Mutating a nanobody against a TusA family sulfurtransferase

The starting design is a 124-residue nanobody modelled against a helical face and a neighbouring strand of a Glaesserella TusA family sulfurtransferase. Nothing here is measured: structures and outcomes alike come from prediction.

Target: MEYQLDLSDYRCPLPVLMTKRALHSLMPGERLSVIVRHDVSLNDFALLCEKIGARLLQSECLNNGKWTLQFELQAVSSD

Starting nanobody: QVQLQESGGGLVQAGGSLRLSCTVSGRTLNIVFEGWFRQAAGKGREFVAAMDTLTGSIYHTDSVKGRFTISKDSAKNTMYLQMNSLKPEDTAVYYCAHFTLFEQSSYLEFVLNWGQGTQVTVSS

Computed backbone of the complex, before any changes:
Amino acid sequence: MEYQLDLSDYRCPLPVLMTKRALHSLMPGERLSVIVRHDVSLNDFALLCEKIGARLLQSECLNNGKWTLQFELQAVSSD
Amino acid sequence: QVQLQESGGGLVQAGGSLRLSCTVSGRTLNIVFEGWFRQAAGKGREFVAAMDTLTGSIYHTDSVKGRFTISKDSAKNTMYLQMNSLKPEDTAVYYCAHFTLFEQSSYLEFVLNWGQGTQVTVSS
């Protein structure tokens, strides 16, 4: 299942926090595409992925000064 | 029919304190964040503080860290913003807001419910 979420009206820190909460709503293997302002820190999204077990699959610049970021929630590692 | 109502704004001298309240009427479900925004004259609405309703984690914008404290009284269904060491640049209309997460088909949406706003004016 793939979900979409438009966060382009929000400024830091909200896009990262809202992405975190949206990813927590997903099942492992599901994907989330978010639209954000071009001035977000992609490093903050990379760190989020490491902490929650998601992978940033793609980032794409849109013509209107926004980015599309695609995430996939990874399966929980067995320990 | 969710309604948010701010109170506690007013005029205060620099260095002073105010406590804003946000009361909720109506039934609310799936609230993700409860928070405060502000809008100074001629500027856009900016984030001030929020509380994650699941974890209790609190977030502040850098310009208010150490001076403003967000809290909630669940028995009264009331959120507060304690503002200390106020500066003239804190002058703005303050809004409380709730963020609600909904899934509609393959789309997720954060729905913001806004209060009417309360004026805070800090004189020098």

Numbering runs sequentially along each chain, without an antibody scheme. CDR3 pairs backbone to backbone with target Gln4, while CDR1 and CDR2 meet target Leu17 and Arg21. Framework residues Phe37 and Phe47 cover target Leu14. Every mutation is in the nanobody, and each variant is built on and compared with the parent, the best design so far.

1. Asp52Ser/Thr53Ser alters CDR2, where Asp52 forms a salt bridge with target Arg21 and Thr53 grazes it. The variant comes out far behind in the prediction, with no reliable pose. Losing the charge pair is a likely cause, though the mutations are not separated.

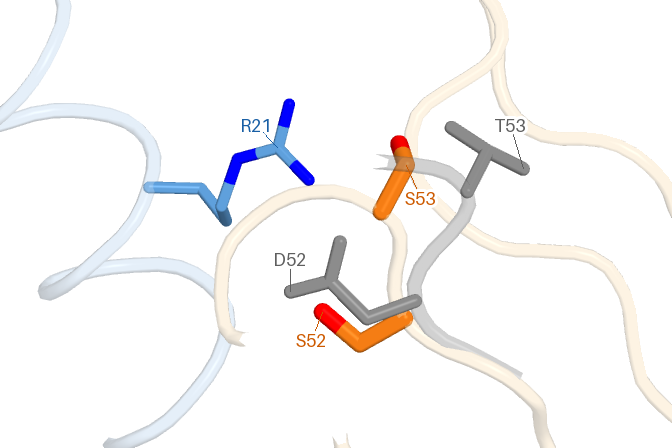
Asp52Ser/Thr53Ser overlaid on the parent's pose near Arg21, with old side chains gray, new ones orange and target residues blue. Each close-up shows one of several predicted models, with close polar atoms joined by dashes; the text goes by what most predictions agree on, which may be fewer bonds.

2. Ser106Pro/Tyr107His changes two CDR3 residues that hydrogen-bond to target Gln4, Ser106 through its backbone. The prediction puts it far behind and cannot place it confidently. Proline lacks an amide hydrogen and restricts the backbone, which could spoil strand pairing, although histidine may contribute.

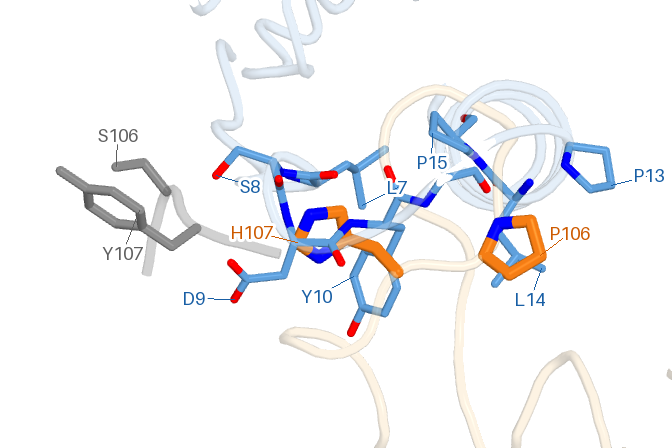
Ser106Pro/Tyr107His overlaid on the parent's pose, with target residues including Leu7, Tyr10, Pro13 and Leu14.

3. Phe99Tyr/Ser106Lys pairs another change at Ser106 with one at CDR3's Phe99, which rests on target Leu14 and Met18. It falls behind. The backbone bond survives, but Tyr99 trades target Leu14 for Tyr10, which binder Leu112 stops packing against. The hydroxyl may suit this greasy patch poorly, or lysine may be responsible.

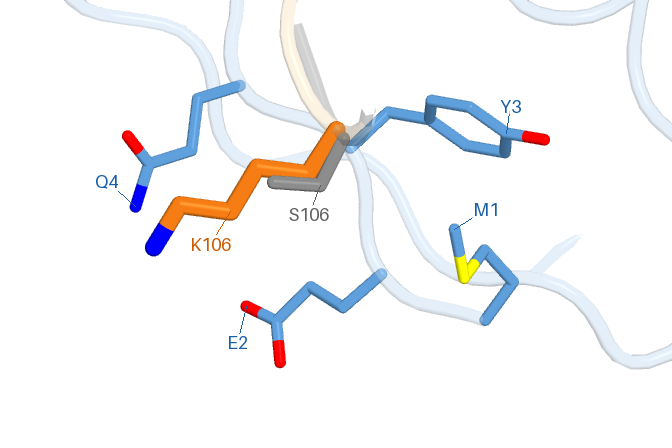
Ser106Lys beside target Met1, Glu2, Tyr3 and Gln4.

4. Tyr59Asp replaces a CDR2 ring lying against target Leu17. This lands far behind, without a dependable pose. A short, charged side chain is presumably poor cover for leucine.

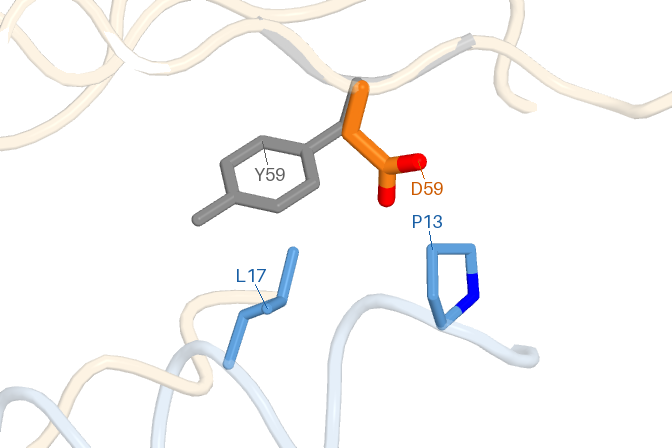
Tyr59Asp overlaid on the parent's pose, near target Pro13 and Leu17.

5. Tyr107Gly removes the side chain that both lies against and hydrogen-bonds to target Gln4. The variant trails the parent. Glycine only brushes target Tyr3 and Gln4, so the lost ring contact probably matters.

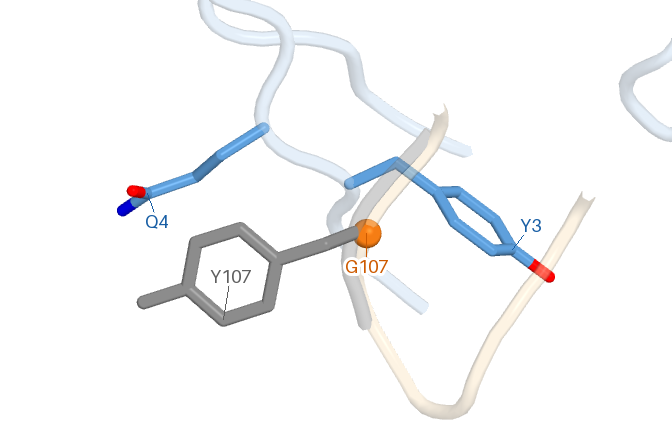
Tyr107Gly with target Tyr3 and Gln4.

6. Ser105Gly trims a CDR3 residue that scarcely reaches target Met1 and Tyr3. It comes out ahead in the prediction and becomes the parent. Its contacts are unchanged and do not explain the gain; glycine may ease the turn into the paired strand.

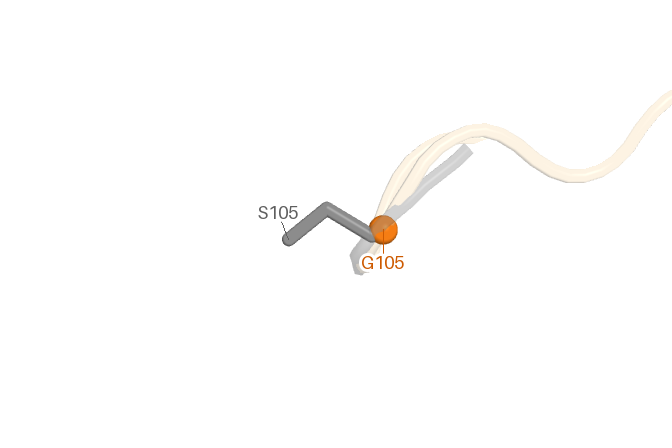
Ser105Gly, with no target residue close enough to draw.

7. Tyr107Arg/Leu108Ile changes the ring on target Gln4 and the leucine that pairs with Gln4's backbone and packs against target Tyr3 and Leu5. The pair finishes behind. Ile108 keeps those contacts and adds target Ala22, but Arg107 hardly meets Gln4, and binder Glu103 loses its hydrogen bond and packing with Tyr3. Either loss could count.

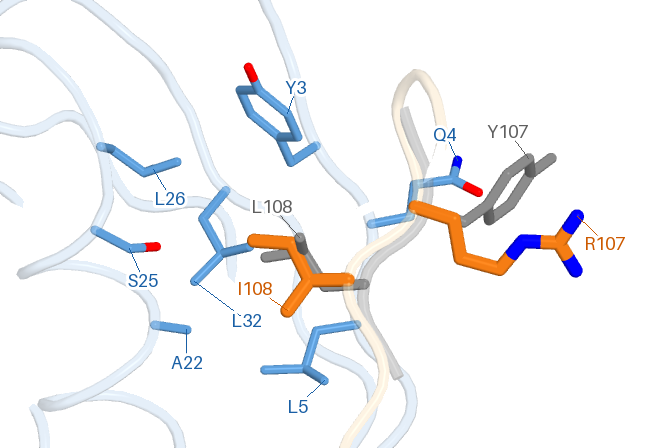
Tyr107Arg/Leu108Ile among target residues including Tyr3, Gln4, Leu5 and Ala22.

8. Phe33Leu/Phe110Met replaces two rings: CDR1's Phe33 on target Leu17, Met18 and Arg21, and CDR3's Phe110 on target Leu5, Leu7 and Met18. The result is far behind the parent. Leu33 retains only Leu17 and Met110 only Met18. Thinner hydrophobic packing is a plausible cause, but neither position can be singled out.

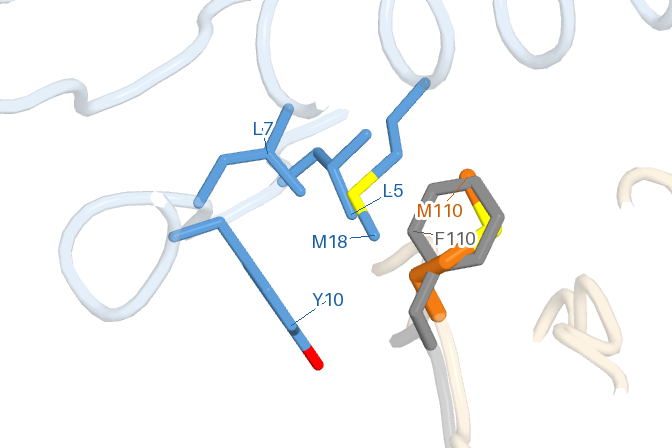
Phe110Met with target Leu5, Leu7, Tyr10 and Met18.

9. Phe33Ala, on its own, removes the ring from target Leu17, Met18 and Arg21. The prediction places it ahead, and it is carried forward. Alanine just grazes Leu17, but binder Asp52 now packs against Leu17 and Arg21 and gains a salt bridge to target Lys20. The ring may have been holding CDR2 off the helix, which also casts suspicion on Phe110Met in variant 8.

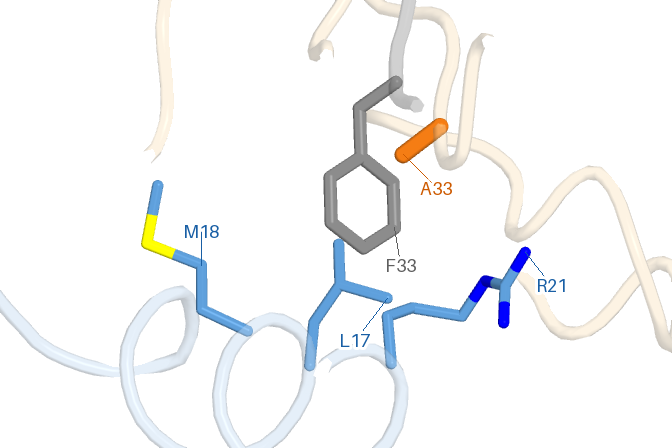
Phe33Ala with target Leu17, Met18 and Arg21.

10. Leu101Val shortens a CDR3 residue in only light contact with target Arg21, Ala22 and Ser25. It drops far behind, and its pose is uncertain. Such faint contacts do not explain this; perhaps leucine supports the loop's shape.

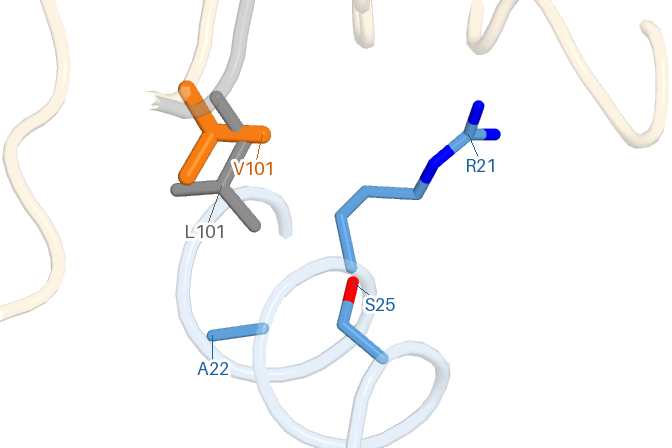
Leu101Val near target Arg21, Ala22 and Ser25.

11. Ser106Arg/Leu108Ile changes both residues that pair with the backbone of target Gln4. This variant comes out far behind. The pairing holds and Ile108 again reaches target Ala22, but binder Asp52 loses packing on target Arg21, and Glu103 its hydrogen bond to target Tyr3. A small shift across the interface seems likely.

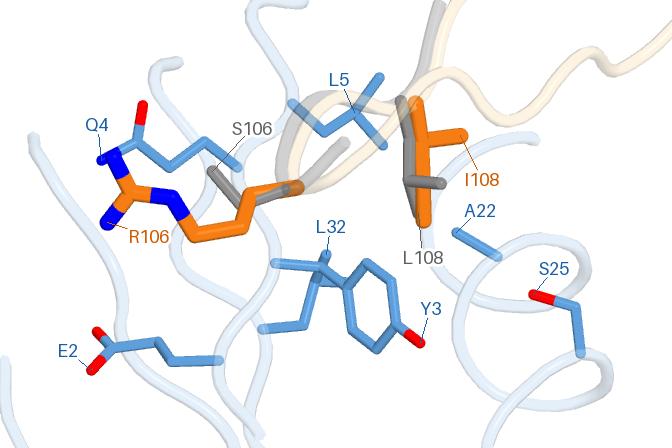
Ser106Arg/Leu108Ile with target residues including Tyr3, Gln4, Leu5 and Ala22.

12. Leu108Ile isolates the change at the leucine lying on target Tyr3 and Leu5. It too is behind. Despite the added contact with target Ala22, binder Glu103 leaves Tyr3 and Asp52 stops packing on target Arg21. Branching next to the backbone may nudge the loop aside, and the larger drop in variant 11 suggests Arg106 carries its own cost.

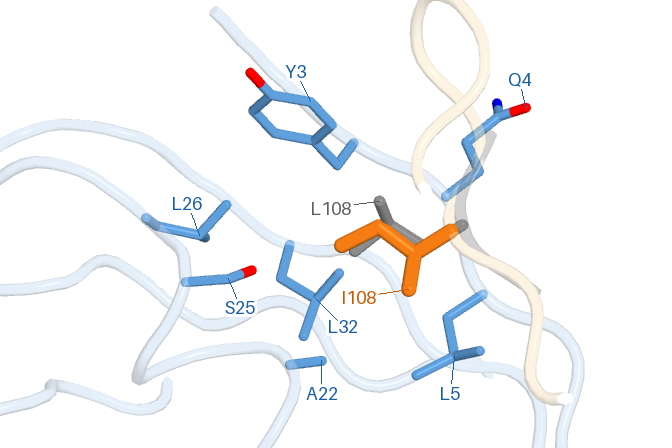
Leu108Ile among target residues including Tyr3, Gln4, Leu5 and Ala22.

13. Tyr107Glu/Leu112Thr replaces the ring on target Gln4 and a CDR3 leucine that now only skims target Tyr10 and Met18. The prediction leaves it far behind. Glu107 barely reaches Gln4 and Thr112 skims Tyr10 alone, while binder Phe99 and Asp52 lose packing on target Leu14 and Arg21, respectively. Both positions may prefer more bulk.

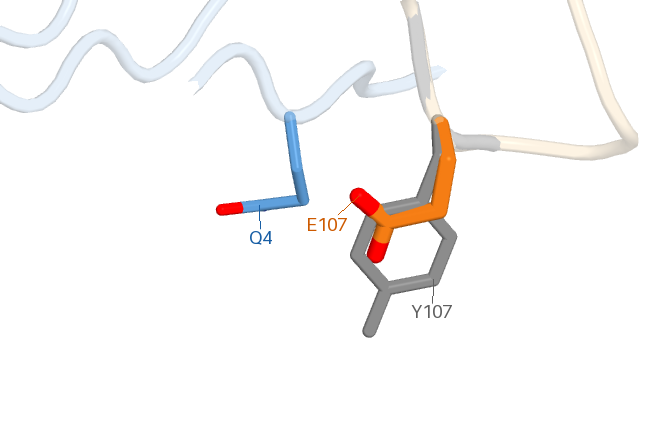
Tyr107Glu beside target Gln4.

14. Ser106Asn alters only the side chain of a residue that holds target Gln4 by its backbone. It ends up far behind. That bond persists, yet binder Asp52 loses packing on target Arg21, and Thr55 a hydrogen bond to target Lys20. Local contacts offer no explanation, though serine may suit the loop's geometry.

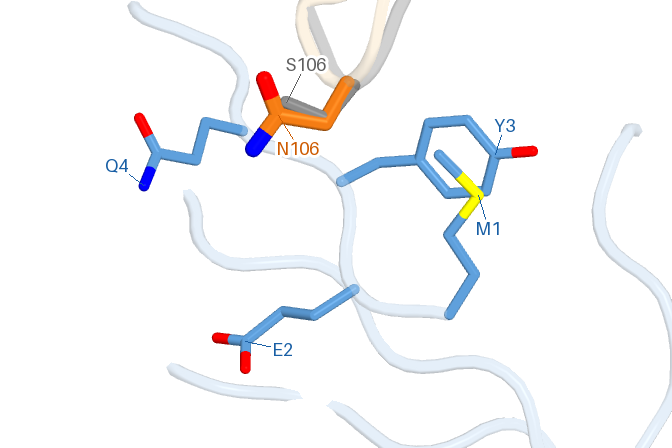
Ser106Asn beside target Met1, Glu2, Tyr3 and Gln4.

15. Tyr107Leu puts an aliphatic side chain where the ring meets target Gln4. The variant falls far behind. Leucine hardly touches Gln4, and binder Asp52 and Thr55 lose contacts with target Leu17 and Lys20, respectively. Hydrophobicity alone seems insufficient; a flat ring may lie better against glutamine.

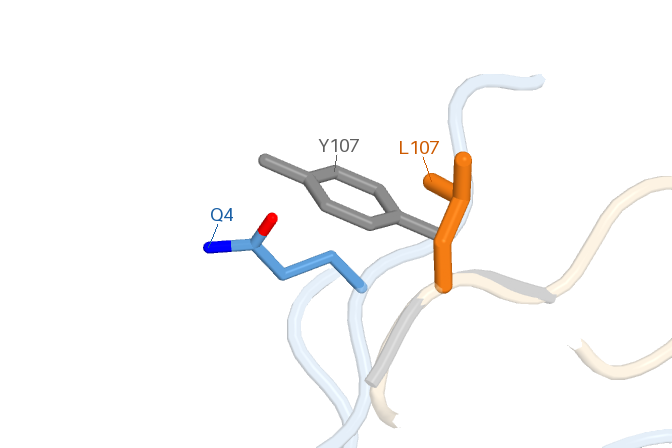
Tyr107Leu beside target Gln4.

16. Leu108Asn sets a polar group in place of the leucine on target Tyr3 and Leu5. It comes out far behind, with no trustworthy pose. Burying an amide among these nonpolar surfaces is probably costly.

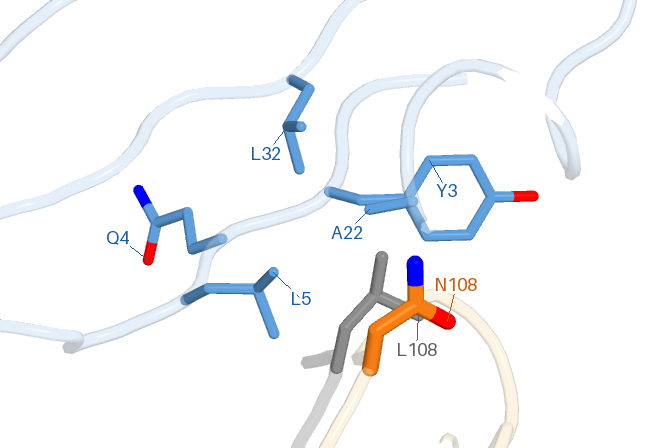
Leu108Asn with target Tyr3, Gln4, Leu5, Ala22 and Leu32.

17. Thr55Asp/Leu112Phe changes the CDR2 threonine hydrogen-bonded to target Lys20 and the leucine skimming target Tyr10 and Met18. It moves ahead in the prediction and becomes the parent. Asp55 makes a salt bridge with Lys20, and Phe112 packs against Tyr10 and Met18. Binder Thr53 gains a hydrogen bond to target Arg21, while Phe110 loses target Leu7. Better charge pairing and fuller packing could each help; their shares are unknown.

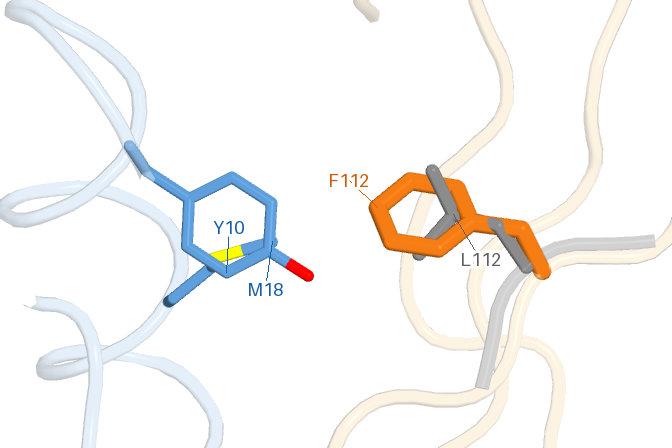
Leu112Phe with target Tyr10 and Met18.

18. Ala50Met/Asp52Glu lengthens two CDR2 residues: Ala50 grazes target Leu17, and Asp52 bridges target Lys20 and Arg21. The variant lands far behind. Met50 packs on target Leu14 and Leu17, and binder Phe110 regains target Leu7, but Glu52 bridges only Lys20. Binder Val32 and Thr53 also lose their hydrogen bonds to Arg21. The extra bulk, from either mutation, probably disrupts the network around that arginine.

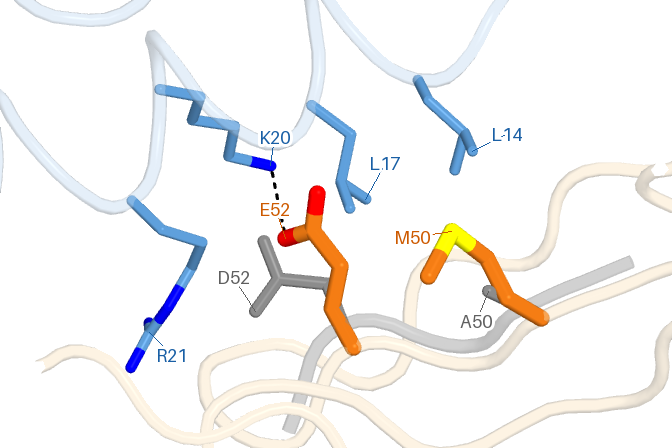
Ala50Met/Asp52Glu with target Leu14, Leu17, Lys20 and Arg21.

The best design overall is variant 17, carrying Phe33Ala/Thr55Asp/Ser105Gly/Leu112Phe. It comes out far ahead of the start in the prediction, with a confidently modelled interface.

Final nanobody: QVQLQESGGGLVQAGGSLRLSCTVSGRTLNIVAEGWFRQAAGKGREFVAAMDTLDGSIYHTDSVKGRFTISKDSAKNTMYLQMNSLKPEDTAVYYCAHFTLFEQGSYLEFVFNWGQGTQVTVSS

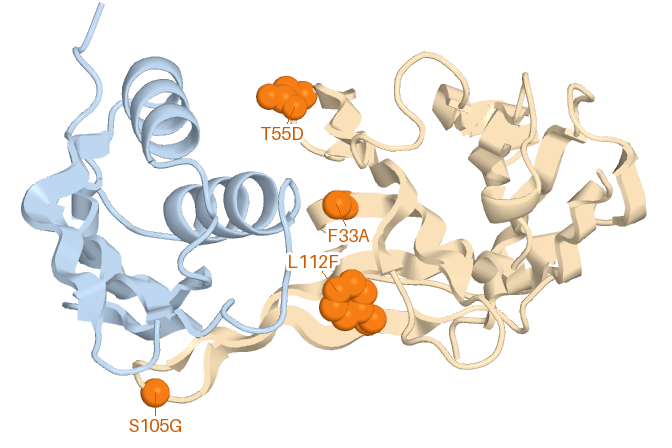
The final complex, target pale blue and nanobody pale orange, with side chains that differ from the start as orange spheres.

Against target Lys20 and Arg21, the predictions favor short acidic side chains: binder Asp52 bridging both and Asp55 meeting the lysine, with Val32's backbone and Thr53 hydrogen-bonding to the arginine. A small residue at binder position 33 appears to make room for this.

Over the target's hydrophobic patch, they favor aromatic cover: binder Tyr59 on Pro13 and Leu17, Phe99 on Leu14 and Met18, Phe110 on Leu5 and Met18, and Phe112 on Tyr10 and Met18. Of these, only Tyr59 is changed alone, and the framework rings on Leu14 go untested.

Along target Tyr3 and Gln4, they favor backbone pairing through binder Ser106 and Leu108, with Gly105 before them and Tyr107 between, and they retain Leu101 nearby. Changes to avoid, by these predictions, are charged or polar groups on the target's leucines, longer side chains at 50 and 52 together, loss of the ring at 107, and even modest substitutions at 101, 106 or 108.